The target is HigA, the antidote protein of a bacterial toxin-antitoxin addiction module. The site on it combines several helices, rich in glutamates and nonpolar side chains, with loops that include the N-terminal stretch.

Target sequence: MKKIPNVHPGEILYEEFLLPMNITAYRLAKETKLNPTRISEIIHGKRGISADTALRFSKFFGNSVEFWMGIQDEYEIREERERISSELKEIKNYKELINA

The starting design is a helical minibinder of 89 residues: SKREERFLEISDALMYYLIKQGSGKSDEEIKKILKKIREKFKEAVKKGKPKSKAFEELDKIIQEAGGDPEKFLKLLAENAEKLEKLLEE

Structure prediction before any mutation:
């Protein structure tokens, strides 16, 4: 177990914000004026946090929009790095191509 | 158990992000820090002990930081001795 887990931002939202604050997903949807289905999809890892959602969460929770966008970006980059790792090895840096 | 292991994974992911953004530490250094915390938590659970005071204190630090990497690292440093002592219990 040497790998840092890649956890969807929706799980962070649920476990580190909603549960400790005793806020339901339904209440979050109501207060942020988002569709309850969208909140459910985020929490269950079916949907990422868009800039629109991040702005609404930032306003509601009182933290930075950059926090929500940052954990979403970290998640996406780590997921894609693993998924396309072999293809990335085949892409050459432009400096390697200049001397060809 | 499984629920406690999932809790650690979620906390580890958030702590990794905060430490990475707030410091110059390498992924390997961060992994070592998180691995030590995870091992202590699993050991306490296997012995049937209630949730470790050290993990409760760490969770309070995470919540107080509110997603601010610099604030998280400041709080972690301020409580480092307390956390280390609690982990040895």
């Amino acid at each position: 177990m040497k790998k840092i887990p890649n956890v969807h931002p929706g799980e962070i939202l649920y476990e580190e914000f909603l549960l400790p604050m005793n806020i339901t997903a339904y209440r979050l949807a109501k207060e942020t004026k988002l569709n309850p289905t969208r909140i459910s999809e985020i929490i269950h890892g079916k949907r990422g946090i868009s800039a629109d959602t991040a702005l609404r969460f930032s306003k509601f929770f009182g933290n930075s929009v950059e926090f929500w966008m940052g954990i979403q970006d970290e998640y996406e980059i780590r997921e894609e790095r693993e998924r396309i790792s072999s293809e990335l090895k085949e892409i050459k840096n432009y400096k390697e191509l200049i001397n060809a | 158990s499984k629920r406690e292991e999932r809790f650690l994974e979620i906390s580890d992911a958030l702590m990794y992000y905060l430490i990475k953004q707030g410091s110059g530490k390498s992924d390997e250094e961060i992994k070592k820090i998180l691995k030590k915390i995870r091992e202590k938590f699993k050991e306490a659970v296997k012995k049937g002990k209630p949730k470790s005071k050290a993990f409760e204190e760490l969770d309070k630090i995470i919540q107080e930081a509110g997603g601010d990497p610099e604030k998280f690292l400041k709080l972690l440093a301020e409580n480092a001795e307390k956390l280390e002592k609690l982990l040895e219990e």

All structures and outcomes here come from a structural model, so they are plausible predictions that no experiment has checked. Each round changes the baseline, the best design so far.

What happens on changing serine 11 to alanine, alanine 13 to glycine and glutamine 63 to glutamate? The variant ranks lower than the start. Neither design docks reliably, so contacts cannot explain the difference, though glycine may loosen the binder's first helix.

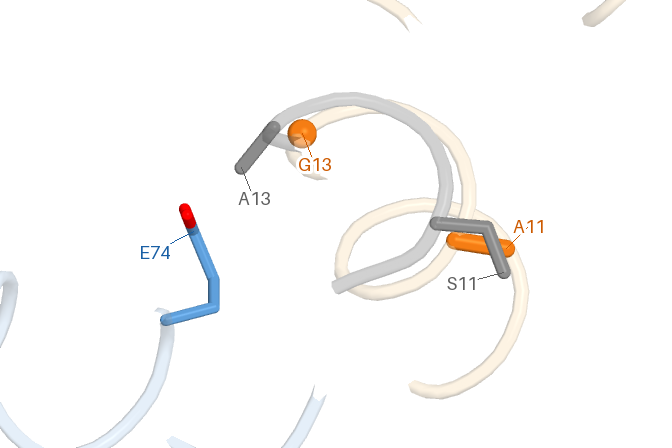
Serine 11 to alanine and alanine 13 to glycine, overlaid near target Glu74, with old side chains gray, new ones orange and target residues blue. In every panel, a dashed line is a polar contact in that particular model; some don't hold up in repeat predictions, and the text doesn't count them.

How about leucine 14 to lysine with tyrosine 16 to glutamine? This pair is predicted to bind worse. Both changes make the first helix more polar, but the binder's placement stays uncertain, leaving no contacts to compare.

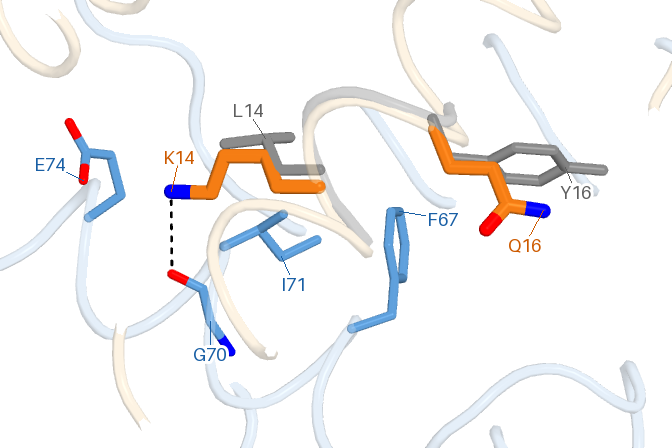
Leucine 14 to lysine and tyrosine 16 to glutamine, overlaid near target Phe67, Gly70, Ile71 and Glu74.

Where do glutamate 9 to methionine, isoleucine 10 to lysine and glycine 67 to tryptophan leave the design? It ranks lower, and the start remains the baseline. These changes, two in the first helix and one in a loop, again yield no dependable interface to interpret.

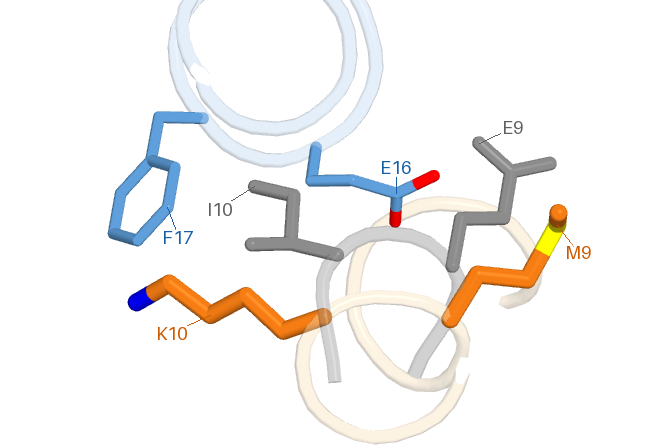
Glutamate 9 to methionine and isoleucine 10 to lysine, overlaid near target Glu16 and Phe17.

What does glutamate 56 to methionine do? It is predicted to stabilize the complex greatly and is carried forward. The binder now takes a definite position, with Met56 on its third helix resting against target Phe17, Phe61 and Asn63. A flexible nonpolar side chain probably suits this aromatic patch, where burying glutamate's charge would be costly.

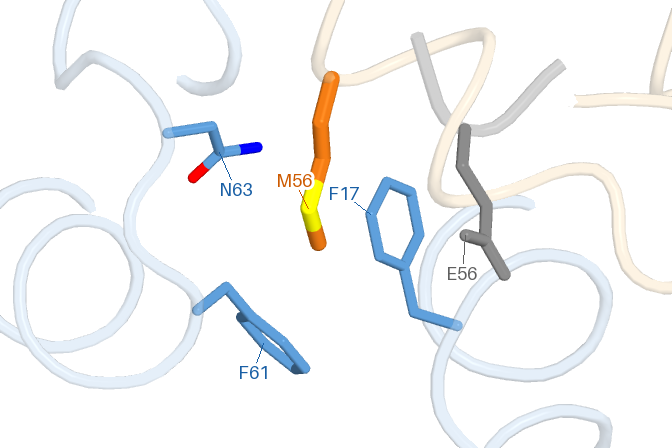
Glutamate 56 to methionine, overlaid near target Phe17, Phe61 and Asn63.

What follows from isoleucine 10 to tryptophan, lysine 20 to aspartate and aspartate 59 to glutamate? The variant ranks far lower and has no settled position. In the baseline, Ile10 nestles against target Val7, Ile12 and nearby glutamates, Lys20 forms a salt bridge with target Glu74, and Asp59 hydrogen bonds to target Ser64. Crowding, charge repulsion or extra length could each contribute.

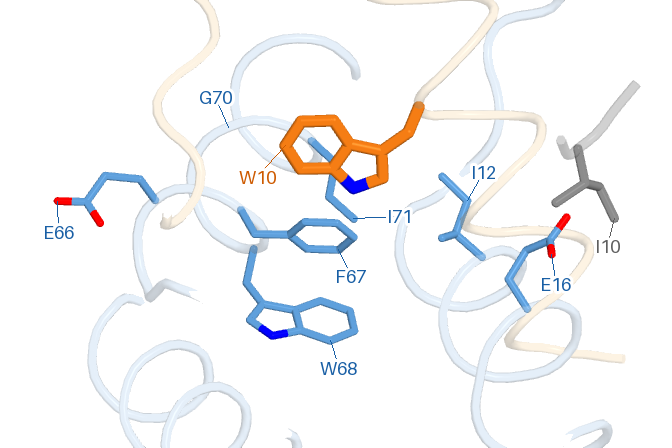
Isoleucine 10 to tryptophan, overlaid near target Ile12, Glu16, Phe67 and Ile71.

How does the binder fare with arginine 6 to asparagine, lysine 20 to tyrosine and leucine 34 to serine? It is predicted to bind much worse, and its docking becomes uncertain. The round removes the charges that pair with target Glu11 and Glu74, plus a second-helix leucine touching target Met1 and Ile4. Their effects cannot be separated.

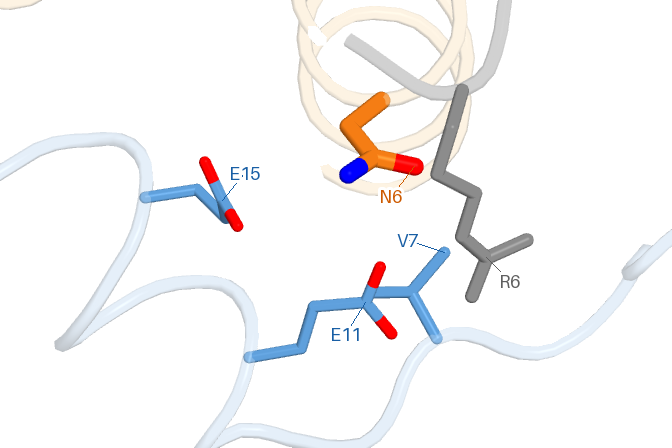
Arginine 6 to asparagine, with target Val7, Glu11 and Glu15.

What about leucine 18 to glutamine, phenylalanine 55 to methionine and methionine 56 to phenylalanine? Together they are predicted to destabilize the complex severely, leaving no clear arrangement. Baseline Leu18 meets target Phe67, and binder Phe55 lies against target Glu16. Polar glutamine may suit the aromatic contact poorly, and a rigid ring may not fit where Met56 does.

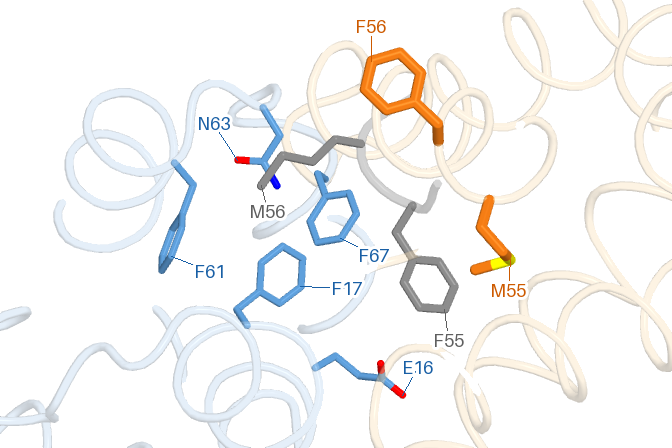
Phenylalanine 55 to methionine and methionine 56 to phenylalanine, overlaid near target Glu16, Phe17, Phe61 and Asn63.

What comes of aspartate 27 to glutamate with phenylalanine 41 to tyrosine? This second-helix pair ranks higher and enters the baseline. Unlike Asp27, the longer Glu27 grazes target Lys3, Ile4 and Arg78, perhaps bringing its charge closer to the two basic side chains. Position 41 makes no lasting target contact either way. Elsewhere, binder Tyr16 gains packing against target Glu74 and Arg78, and binder Lys31 against target Ile4. Neither change can be credited alone.

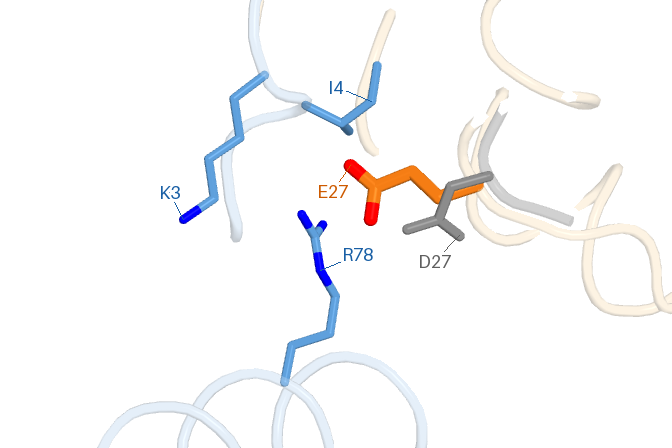
Aspartate 27 to glutamate, with target Lys3, Ile4 and Arg78.

How do aspartate 12 to glycine, aspartate 59 to glutamate and glutamine 63 to serine compare with the baseline? They rank far lower. The binder shifts, and all three positions let go: 12 leaves target Met1, while 59 and 63 lose their hydrogen bonds to target Ser64. Those bonds may need side chains of a particular length, although glycine could also weaken the first helix.

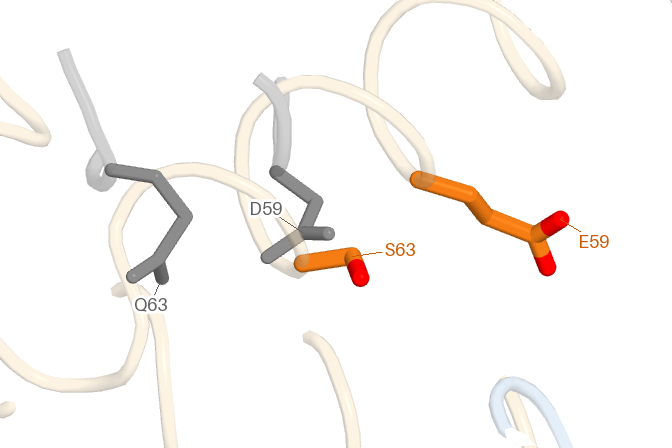
Aspartate 59 to glutamate and glutamine 63 to serine, with the old binder laid over the new.

What is the effect of arginine 3 to asparagine with tyrosine 16 to arginine? The design is predicted to bind far worse and cannot be placed reliably. Baseline Arg3 only brushes target Glu15 and Leu19, whereas Tyr16 sits against target Ile4, Glu74 and Arg78. Arginine at 16 gives up the ring and may repel target Arg78.

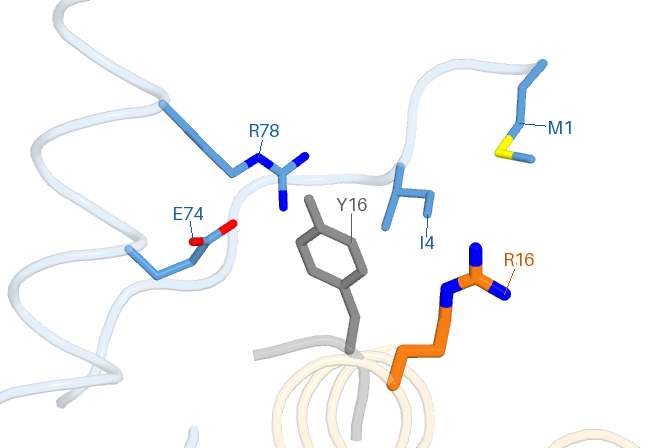
Tyrosine 16 to arginine, with target Met1, Ile4, Glu74 and Arg78.

And tyrosine 16 to serine alone? This change is predicted to destabilize the complex greatly, and no definite interface remains. Serine is probably too short to span target Ile4, Glu74 and Arg78. The earlier glutamine and arginine variants, though mixed with other changes, also fit a preference for a broad ring here.

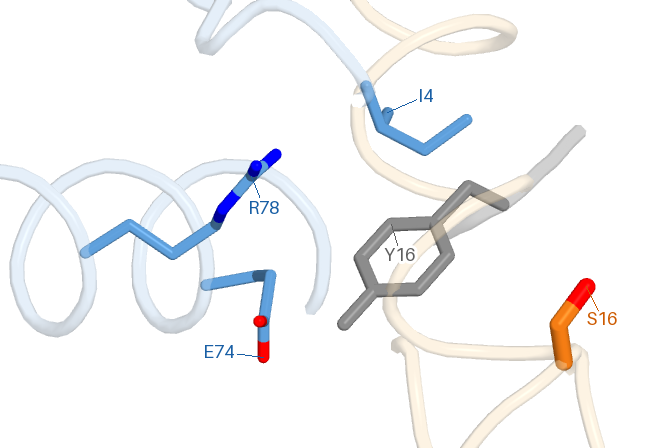
Tyrosine 16 to serine, overlaid near target Ile4, Glu74 and Arg78.

What happens with phenylalanine 55 to aspartate and aspartate 59 to leucine? The variant ranks much lower, and the binder moves. Asp55 loses contact with target Glu16, plausibly through charge repulsion. Leucine's side chain cannot hydrogen bond to target Ser64 and lands on target Pro20 instead. Binder Tyr16 also parts from target Glu74 and Arg78.

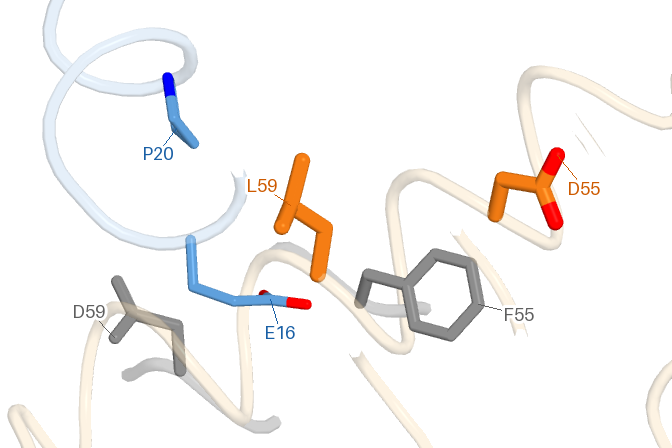
Phenylalanine 55 to aspartate and aspartate 59 to leucine, overlaid near target Glu16 and Pro20.

How about alanine 13 to glutamine, leucine 14 to tyrosine and lysine 35 to histidine? This design is predicted to bind much worse, with no trustworthy docking. Baseline Ala13 fits against target Val7, and Leu14 against target Ile12, Glu16 and Phe67, so larger, more polar replacements may crowd the interface. Binder Lys35 only skims target Met1.

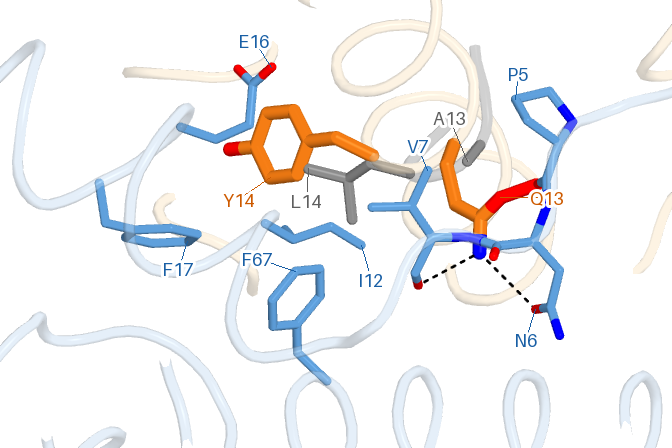
Alanine 13 to glutamine and leucine 14 to tyrosine, with target Val7, Ile12, Glu16 and Phe67.

Where do arginine 3 to glutamate, glutamate 27 to tyrosine and proline 50 to lysine lead? The result ranks far lower, and its position is unresolved. The original residues touch the target only lightly, so contacts explain little. Possible causes include repulsion from target Glu15, lost attraction to target Arg78, and a looser binder loop without proline.

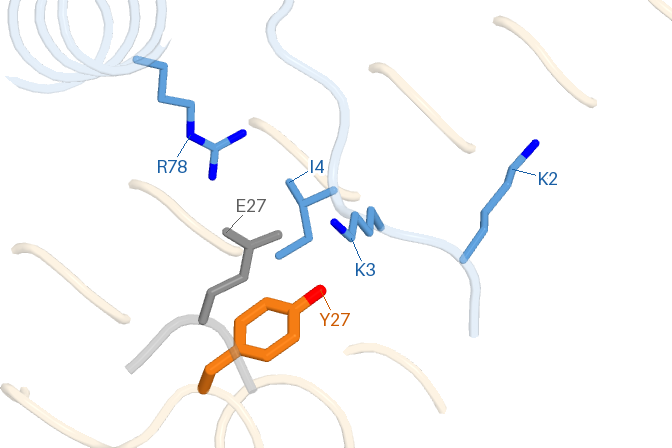
Glutamate 27 to tyrosine, with target Lys2, Lys3, Ile4 and Arg78.

What follows from phenylalanine 7 to lysine, tyrosine 17 to arginine and serine 52 to valine? The trio is predicted to bind better and is carried forward. Val52, in the third helix, replaces serine's faint contacts with nonpolar packing against target Phe17, Pro20 and Met21. Arg17 trades tyrosine's hydrogen bonds to target Asn6 and Val7 for one to the target's Gly70 backbone and a salt bridge with its Glu74. Lys7 touches target Glu15 more lightly than phenylalanine does. Each change's share is unknown.

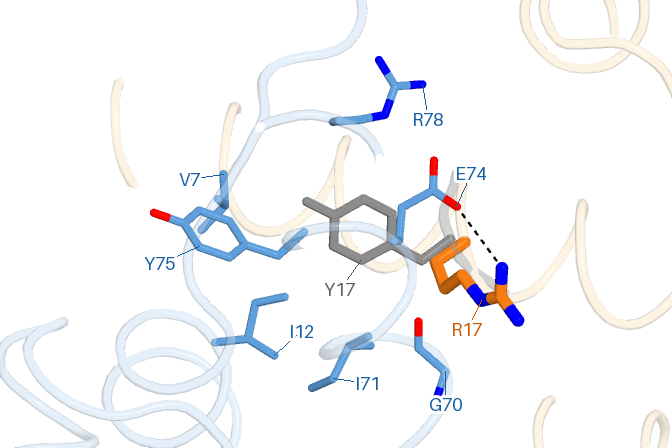
Tyrosine 17 to arginine, with target Val7, Ile12, Gly70, Ile71 and Glu74.

What do glutamate 9 to valine and arginine 17 to asparagine do? The variant ranks about level, so the baseline stays. Val9 keeps the contact with target Pro5, and Asn17 still reaches the target's Gly70 backbone and Ile71. Position 17's salt bridge disappears, as does binder Tyr16's hydrogen bond to target Arg78. These may be dispensable, or offset by new contacts with target Met1 and Ile4.

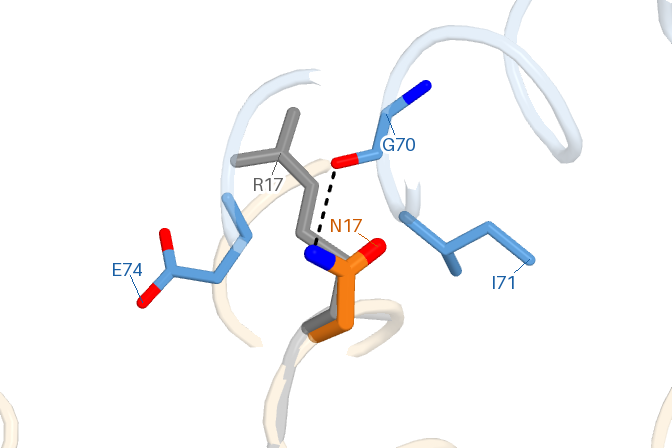
Arginine 17 to asparagine, with target Gly70, Ile71 and Glu74.

How does arginine 6 to tryptophan fare? It is predicted to destabilize the complex sharply. Trp6 lies against target Glu11 and Glu15 but cannot keep the salt bridge to Glu11. Binder Lys7 gains a bridge to target Glu15, while binder Tyr16, Arg17 and Glu27 lose polar links to target Glu74 or Arg78. Bulk apparently cannot replace positive charge at this acidic patch.

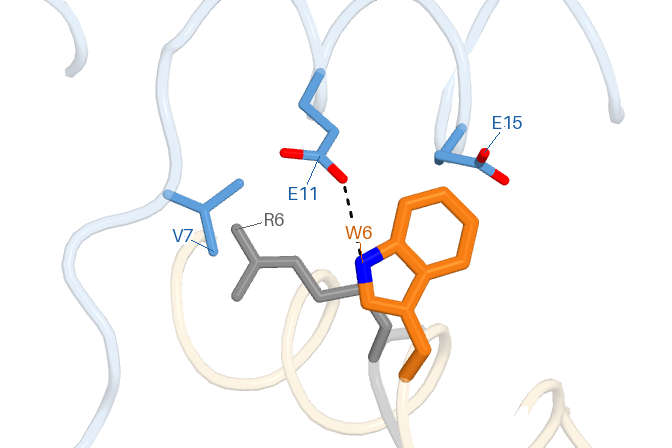
Arginine 6 to tryptophan, with target Val7, Glu11 and Glu15.

The best design overall carries Lys7, Arg17, Glu27, Tyr41, Val52 and Met56. It ranks far higher than the start and has a confidently modelled interface.

Its sequence: SKREERKLEISDALMYRLIKQGSGKSEEEIKKILKKIREKYKEAVKKGKPKVKAFMELDKIIQEAGGDPEKFLKLLAENAEKLEKLLEE

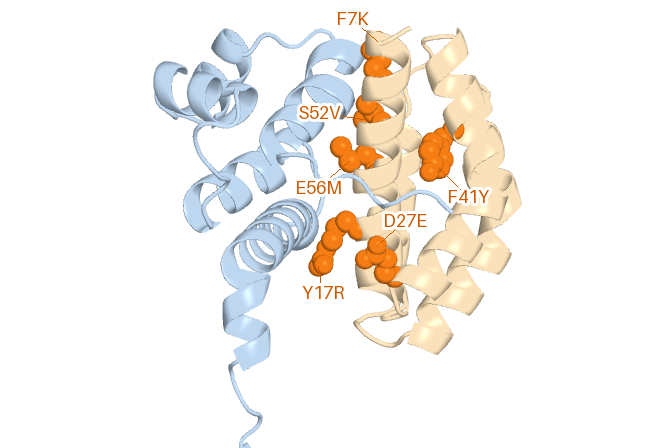
The whole final complex, with the target pale blue, the binder pale orange and side chains that differ from the start as orange spheres.

Against HigA, the predictions most clearly favor three binder features, each tested by a single change: flexible, nonpolar Met56 against target Phe17 and Phe61, aromatic Tyr16 across target Ile4, Glu74 and Arg78, and positive Arg6 opposite target Glu11.

Grouped changes give less direct support to nonpolar binder residues of fitting size at 10, 13, 14, 18, 34, 52 and 55. The same holds for Asp59 and Gln63 bonding to target Ser64, Lys20 facing target Glu74, and Glu27 facing target Arg78. Binder positions 9 and 17 look more tolerant. The predictions argue against burying charge in the aromatic patch, enlarging the closely fitted residues of the first helix, shrinking Tyr16, or pointing acidic side chains at the target's glutamates.